Q: The target is a plasmid stabilization protein from Streptomyces, possibly a single domain of it: MTWQVVWEPAALNAAVGHLKGDPHSVDALLRAADQLAENERPEGSRAWGAEHRRLHHGPWRILYRVDPDTRTVHIEHVGRTGA

The starting binder is a nanobody: EVQLLESGGGEVQPGGSLRLSCAASGFTFISLLSHWYRQAPGKQREWVSTISFLGATAYASSVKGRFTISRDNAKNTLYLQMSSLRAEDTAVYYCAKVTYDPDSNILKRYWGQGTLVTVKP

Modelled complex:
Amino acid sequence: MTWQVVWEPAALNAAVGHLKGDPHSVDALLRAADQLAENERPEGSRAWGAEHRRLHHGPWRILYRVDPDTRTVHIEHVGRTGA
Amino acid sequence: EVQLLESGGGEVQPGGSLRLSCAASGFTFISLLSHWYRQAPGKQREWVSTISFLGATAYASSVKGRFTISRDNAKNTLYLQMSSLRAEDTAVYYCAKVTYDPDSNILKRYWGQGTLVTVKP
Repeated sequence: MTWQVVWEPAALNAAVGHLKGDPHSVDALLRAADQLAENERPEGSRAWGAEHRRLHHGPWRILYRVDPDTRTVHIEHVGRTGA
Repeated sequence: EVQLLESGGGEVQPGGSLRLSCAASGFTFISLLSHWYRQAPGKQREWVSTISFLGATAYASSVKGRFTISRDNAKNTLYLQMSSLRAEDTAVYYCAKVTYDPDSNILKRYWGQGTLVTVKP
């Protein structure tokens, strides 16, 4: 079962903000988010309230919402832990 | 539809140079990242280089100082200038692009078919 992965504008803007300094690490973030299409509960993720999950991947934290009714994962926030 | 087509591969002697090209067509979306990857026989595909939408570049340590990624936005073409080539650089080279569709807020990754580079002893 495949999920559609949709980026909230604020989350995408945060990711784009890192392109100037570290484009390869940003690609790792985008790959991690894209893997949610195959598995909305990957290794390194945990529940965050009723509808949300949080994924840690390398220096990146991804907060996303799982909507089973539309088979969609919404990327709502991304952050980078200290470099 | 988006299509990526690599060219410029061939045979070269150690220490030689080649310039690879990746022509993109069918784009109506923003290309956030453009990459070169390579895959040697019997090995996993490995990352070589990246150029971002803003022009920032990064290189795998094995090619840094020898390879240069660049682009020509007017021709919608990505390049890899390879110099000081070694036997271990022999591989099929692929370009890849990550695009963003602002109407759907979906990102997509596209791959080319590859071009063979052979560094002969």

A: Every structure and every verdict on binding here comes from computation, not from experimental measurement.

Q: With residues numbered sequentially along each chain, the first trial changes the binder's arginine 109 to histidine, in CDR3. What happens?

A: The substitution is predicted to be damaging, so the starting design remains the baseline. Arg109 forms a salt bridge with target Asp27, despite lying near the like charge of target Arg31. Histidine rests against the target's Leu30, Arg31 and Asp34, but it is shorter and mostly neutral. Losing the salt bridge probably outweighs any relief from repulsion.

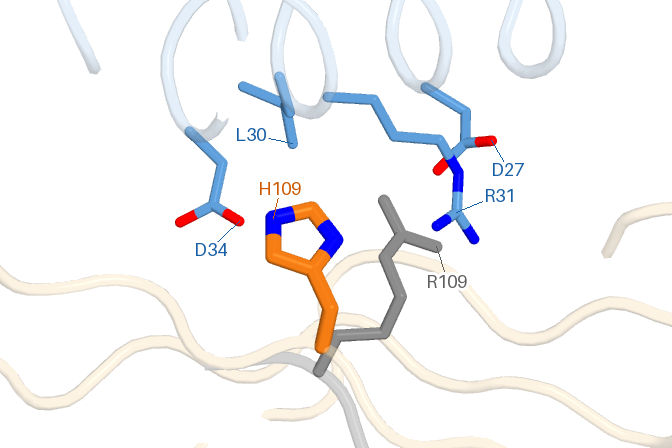
Arginine 109 to histidine, with the old side chain gray, the new one orange, and target Asp27, Leu30, Arg31 and Asp34 blue. Here and below, any dashes link polar atoms that lie close in one sampled model; a bond that most other predictions lack is treated as absent in the text.

Q: What about isoleucine 106 to proline, also in CDR3?

A: This too is predicted to be damaging, and it is dropped. Ile106 lies against target Gln4, whereas proline only grazes target Val5. The neighboring binder residue, Asn105, also loses its backbone hydrogen bond to target Trp7. Proline's ring restricts the backbone, which may keep this stretch from lining up with the target's strand.

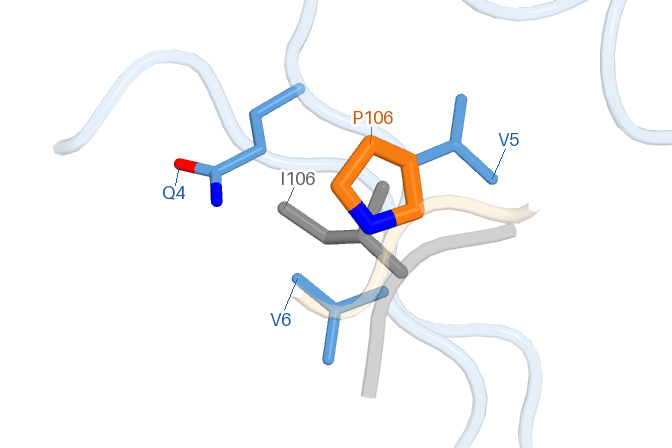
Isoleucine 106 to proline, beside target Gln4, Val5 and Val6.

Q: And leucine 107 to lysine, one position along?

A: It is predicted to be severely damaging, so leucine stays. Leu107 nestles against the target's Trp7 and Leu30, and with lysine the binder has no reliable placement on the target. The likely reason is the cost of burying a charge against those hydrophobic side chains.

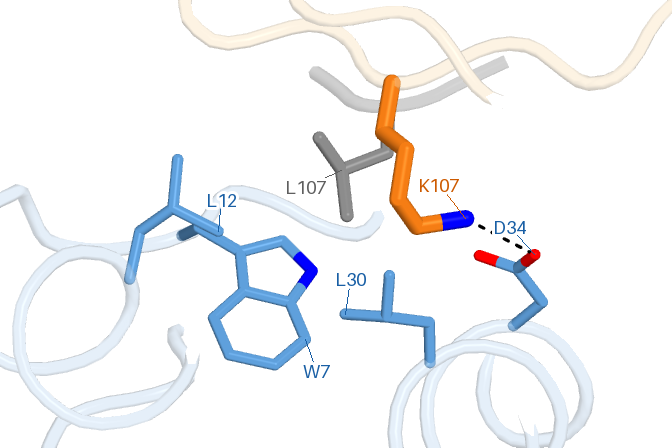
Leucine 107 to lysine, with target Trp7, Leu12, Leu30 and Asp34.

Q: In CDR2, how does alanine 56 to serine fare?

A: This substitution is predicted to be advantageous and enters the baseline. Ala56 touches target Lys20 and Pro23. Serine keeps the Lys20 contact and adds a hydrogen bond to the backbone of target Leu19. Its hydroxyl seems to supply a polar partner for the target's helix while adding little bulk.

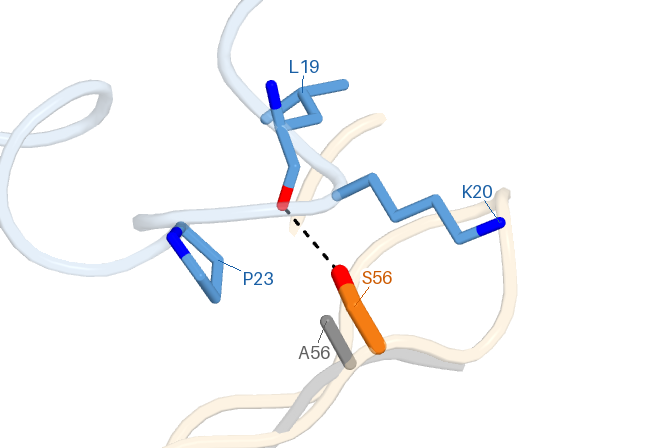
Alanine 56 to serine, near target Leu19, Lys20 and Pro23.

Q: What does leucine 33 to glutamate do in CDR1?

A: The predicted effect is strongly damaging, and the baseline stands. Leu33 sits against the target's Leu19, Pro23 and Asp27, while the glutamate variant yields no dependable complex. Glutamate would replace a hydrophobic contact and bring a negative charge near Asp27, and either could explain the result.

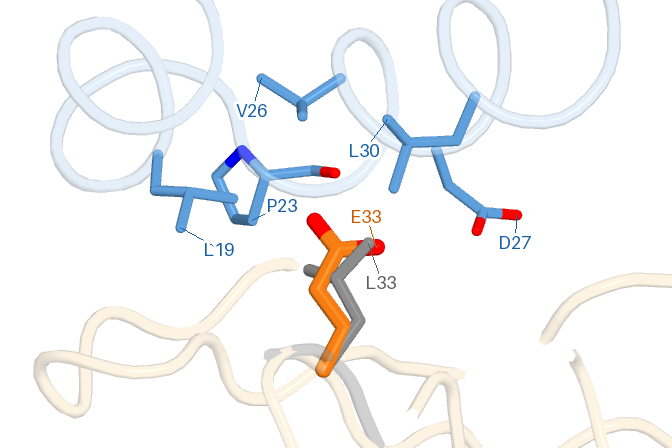
Leucine 33 to glutamate, overlaid on the earlier design's pose, with target Leu19, Pro23, Val26, Asp27 and Leu30.

Q: Suppose the substitution is histidine 35 to asparagine, also in CDR1?

A: That is predicted to be damaging, so histidine is retained. His35 both hydrogen bonds to target Asp27 and presses against it. Asparagine can form hydrogen bonds too, but here it hardly reaches Asp27. Polarity alone is apparently insufficient without suitable length and geometry.

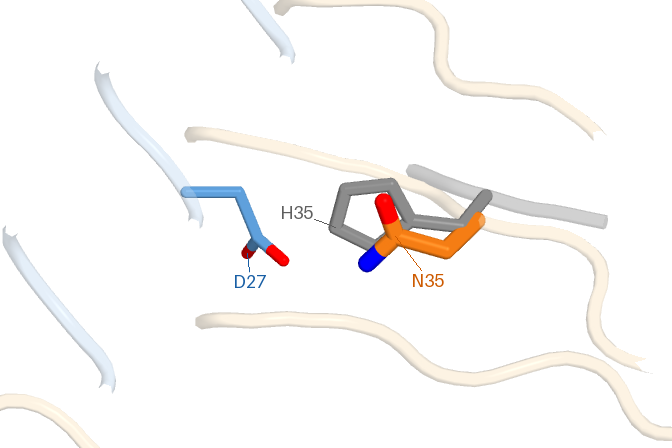
Histidine 35 to asparagine, beside target Asp27.

Q: The next trial combines leucine 33 to arginine, leucine 54 to glutamate, valine 98 to glycine and tyrosine 100 to alanine, across all three CDRs. How does it turn out?

A: Together they are predicted to be highly damaging, and none is kept. In the baseline, Leu33 meets target Leu19, Pro23 and Asp27, Tyr100 meets target Leu12, and Leu54 and Val98 only skim the surface. The variant has no convincing bound arrangement. Removing hydrophobic surface while adding charges is a plausible cause, but no single substitution can be blamed.

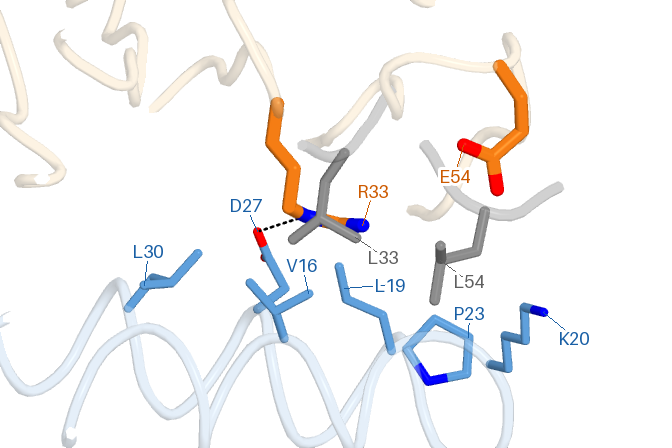
Leucine 33 to arginine and leucine 54 to glutamate, with target Val16, Leu19, Lys20, Pro23, Asp27 and Leu30.

Q: What about leucine 33 to methionine, threonine 50 to asparagine, serine 104 to aspartate and arginine 109 to proline?

A: This set is also predicted to be very damaging and is discarded. Before the change, Leu33 and CDR2's Thr50 both contact target Pro23, CDR3's Ser104 brushes target Val6, and Arg109 pairs with target Asp27. Afterward the binder cannot be placed with confidence. Proline cannot supply the salt bridge, though the other substitutions may contribute as well.

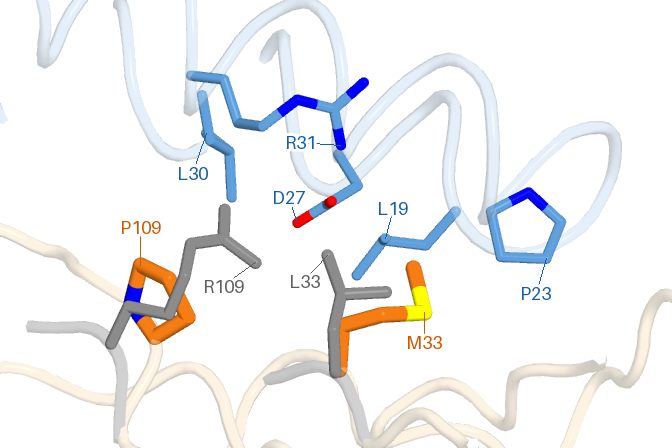
Leucine 33 to methionine and arginine 109 to proline, overlaid on the earlier design's pose, with target Leu19, Pro23, Asp27, Leu30 and Arg31.

Q: How does CDR3 take asparagine 105 to phenylalanine?

A: It is predicted to be tolerated, with essentially no change, so the baseline keeps asparagine. The backbone hydrogen bond with target Trp7 survives, as suits a bond that uses no side-chain atoms. The ring adds contact with target Pro9, but that brings no clear benefit.

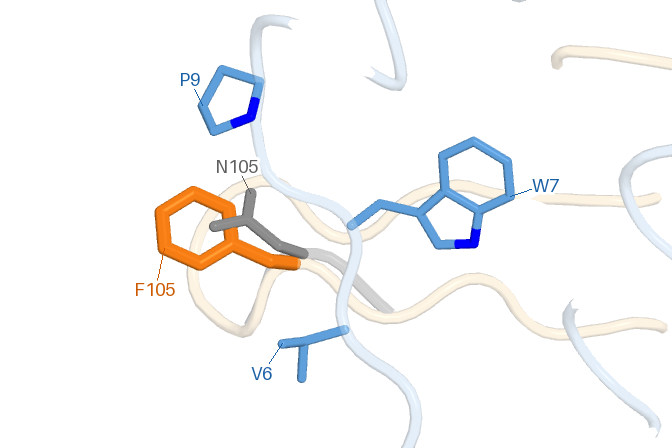
Asparagine 105 to phenylalanine, alongside target Val6, Trp7 and Pro9.

Q: And leucine 33 to phenylalanine, serine 56 to alanine, proline 102 to glutamate and isoleucine 106 to threonine, all at once?

A: The combination is predicted to be severely damaging, leaving the baseline as it is. No trustworthy complex emerges. The substitutions remove the hydroxyl of Ser56, which bonds to target Leu19, enlarge Leu33 beside that same residue, and shrink Ile106 at target Gln4. Pro102 in CDR3 has no steady contact to lose, but might shape the loop. Their effects cannot be separated.

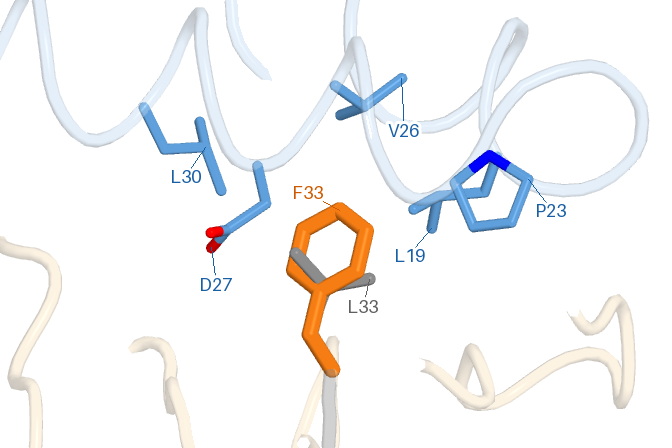
Leucine 33 to phenylalanine, with target Leu19, Pro23, Val26, Asp27 and Leu30.

Q: What comes of serine 52 to glycine in CDR2?

A: The prediction is neutral: glycine is tolerated but not adopted. Ser52 leans on target Leu19, whereas glycine makes only glancing contact with target Pro23. Meanwhile the binder's Ser56 gains contact with Pro23, which may offset the loss.

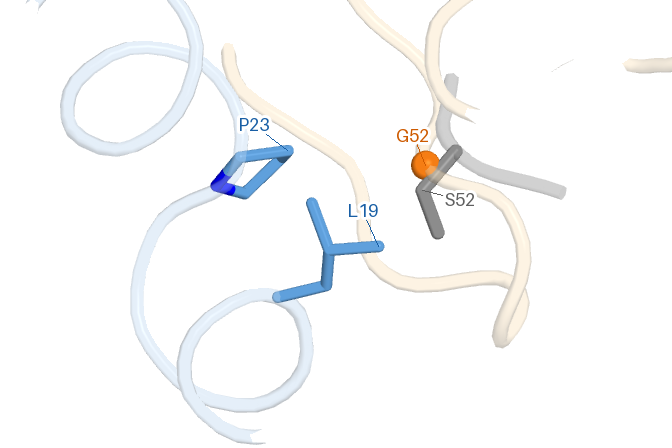
Serine 52 to glycine, near target Leu19 and Pro23.

Q: Back in CDR3, what about asparagine 105 to leucine?

A: Leucine is predicted to be advantageous, and it joins Ser56 in the baseline. It preserves the backbone hydrogen bond with target Trp7 and adds packing against the target's Val6, Trp7 and Pro9. The binder's Tyr100 also gains a hydrogen bond to the Trp7 backbone. Since phenylalanine makes little difference here, the gain probably depends on shape as well as hydrophobicity.

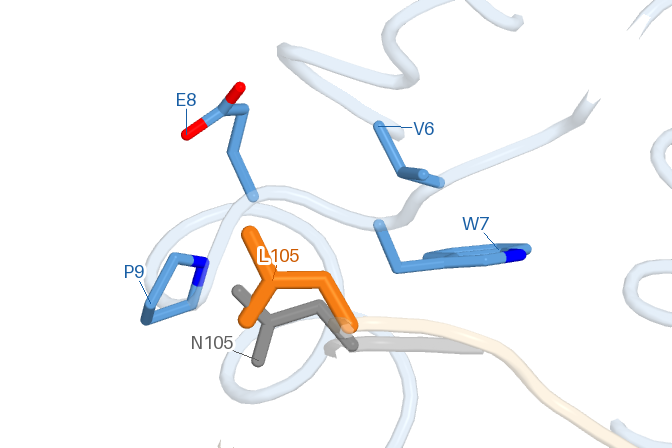
Asparagine 105 to leucine, alongside target Val6, Trp7, Glu8 and Pro9.

Q: On that baseline, what does serine 56 to alanine do alone?

A: The reversal is predicted to be damaging, so serine stays. Alanine touches target Lys20 and Pro23 but gives up the hydrogen bond to the backbone of target Leu19. This mirrors the earlier trial in the opposite direction and supports the inference that the hydroxyl matters.

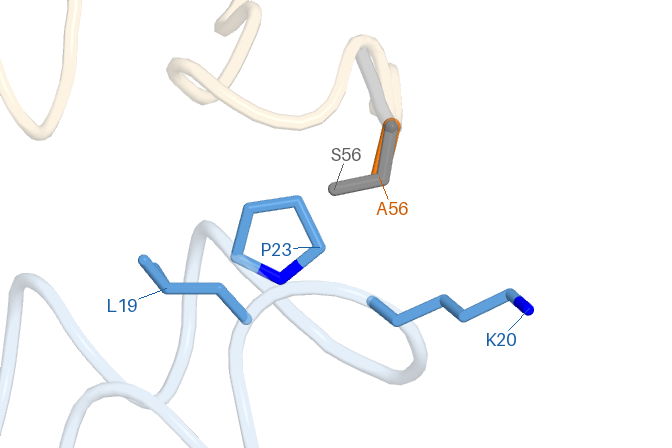
Serine 56 to alanine, near target Leu19, Lys20 and Pro23.

Q: Next come leucine 32 to glutamate in CDR1, with serine 52 to glutamine, leucine 54 to tyrosine and serine 56 to proline in CDR2. What is the outcome?

A: They are predicted to be strongly damaging as a group and are set aside. All four original residues lie by target Leu19, although Leu32 and Leu54 touch it only lightly. The variant finds no well-defined position. Crowding, a new charge near hydrophobic surface and loss of the Ser56 hydrogen bond are all possible causes.

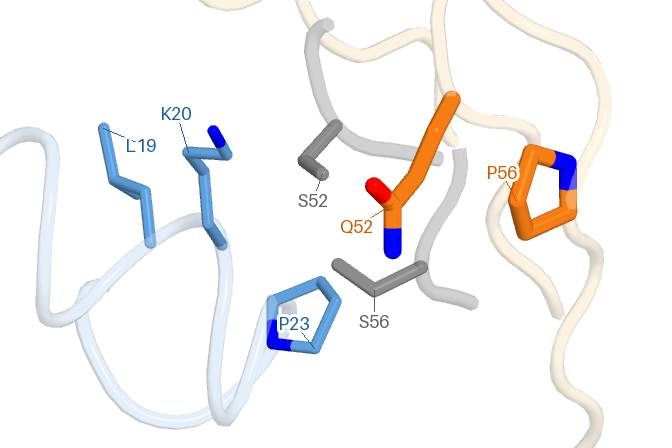
Serine 52 to glutamine and serine 56 to proline, with target Leu19, Lys20 and Pro23.

Q: How about leucine 32 to valine, leucine 33 to phenylalanine, serine 56 to arginine and arginine 109 to glutamine?

A: Again the predicted effect is highly damaging, and nothing carries forward. The modelled complex is too uncertain to show new contacts. Leu32 is peripheral, but the other substitutions alter the packing residue Leu33, remove the Ser56 hydroxyl and take away the charge that pairs with target Asp27. Disturbing these together may be more than the interface can absorb.

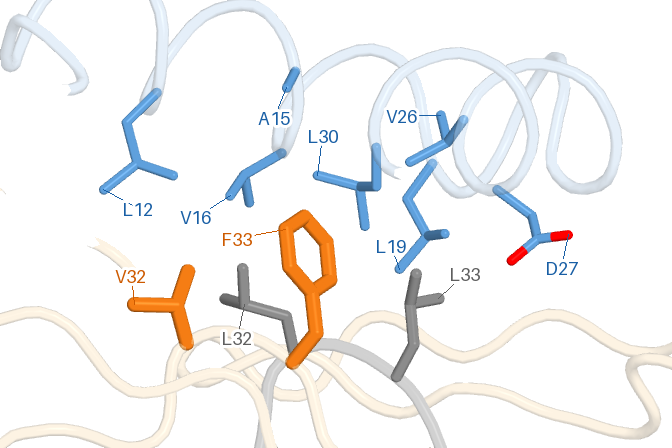
Leucine 33 to phenylalanine and leucine 32 to valine, with target residues including Leu12, Leu19, Asp27 and Leu30.

Q: What happens with threonine 57 to tryptophan in CDR2?

A: It is predicted to be tolerated, about level with the baseline, which keeps threonine. Both residues merely brush target Pro23. That so large a side chain changes so little suggests it points mostly away from the interface.

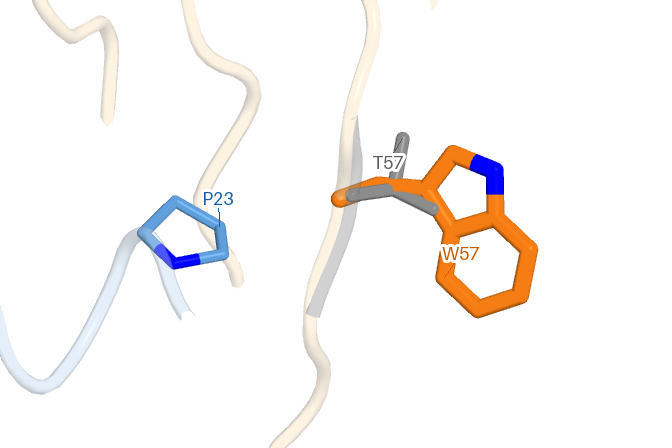
Threonine 57 to tryptophan, near target Pro23.

Q: Another trial combines phenylalanine 29 to glycine in CDR1, phenylalanine 53 to methionine in CDR2, and leucine 107 to isoleucine and lysine 108 to arginine in CDR3. How does it fare?

A: The set is predicted to be advantageous, and all four enter the baseline. Phe53 contacts target Val16 and Leu19, while methionine keeps only Leu19, and the binder's Leu54 now settles against target Lys20. Ile107 meets target Trp7 and Leu30 just as leucine does. Positions 29 and 108 have no consistent target contact before or after. These contacts do not clearly explain the gain, and no one substitution can take the credit.

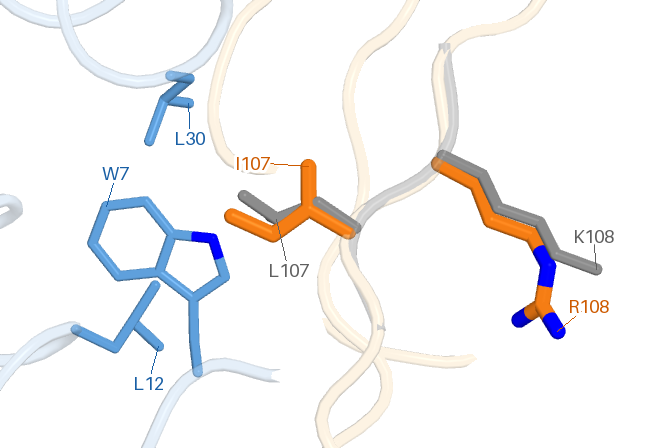
Leucine 107 to isoleucine and lysine 108 to arginine, with target Trp7, Leu12 and Leu30.

Q: And threonine 57 to serine?

A: Serine is predicted to be tolerated, making no real difference, and is not adopted. Like threonine, it scarcely reaches target Pro23. The binder's Leu105 picks up packing against target Trp7 relative to this baseline, without evident benefit.

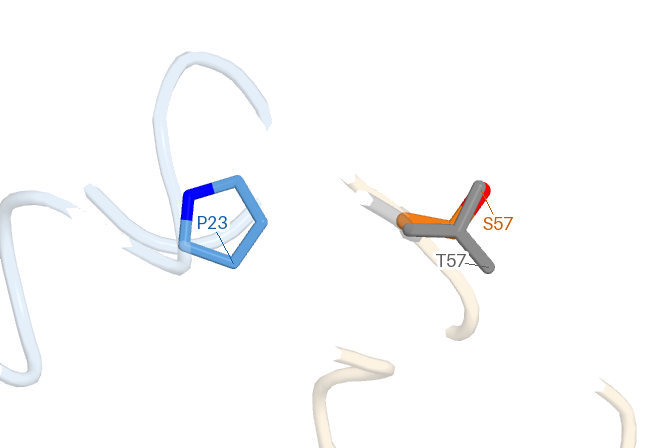
Threonine 57 to serine, near target Pro23.

Q: Which design comes out best overall?

A: The current baseline does, with a confidently modelled interface and a large predicted improvement over the start. It carries phenylalanine 29 to glycine, phenylalanine 53 to methionine, alanine 56 to serine, asparagine 105 to leucine, leucine 107 to isoleucine and lysine 108 to arginine.

Its sequence is: EVQLLESGGGEVQPGGSLRLSCAASGFTGISLLSHWYRQAPGKQREWVSTISMLGSTAYASSVKGRFTISRDNAKNTLYLQMSSLRAEDTAVYYCAKVTYDPDSLIIRRYWGQGTLVTVKP

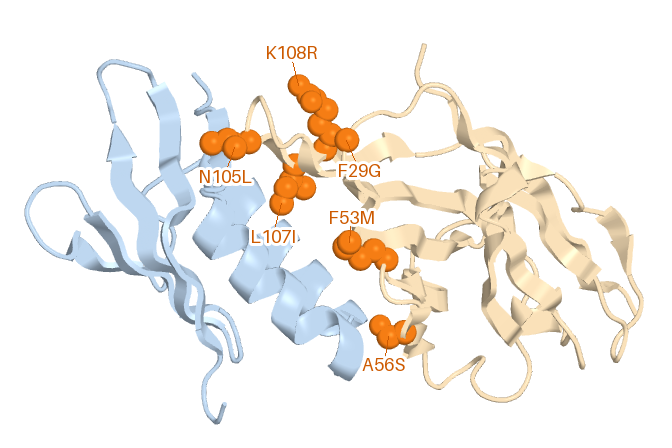
The whole final complex, with the target pale blue, the binder pale orange, and side chains that differ from the start as orange spheres.

Q: What does this target want from a binder?

A: The predictions favor a CDR3 that lies along the target's strand and hydrogen bonds to the Trp7 backbone. That goes with leucine at binder position 105, isoleucine at 106, and leucine or isoleucine at 107 against target Trp7 and Leu30, while Tyr100 covers target Leu12.

On the helical surface, they favor the binder's Leu33 against target Leu19 and Pro23, and a small hydrogen-bonding serine at 56. Target Asp27 is best served by keeping both His35 and the positively charged Arg109. Binder position 57 accepts small or large side chains, and 52 tolerates glycine.

They argue against glutamate at 33, lysine at 107, proline at 106, and shorter replacements at 35 or 109 that lose hold of Asp27. Every combination that alters Leu33 or Ser56 also fares much worse, so the safer predicted course is to preserve those contacts and refine the hydrophobic fit around them.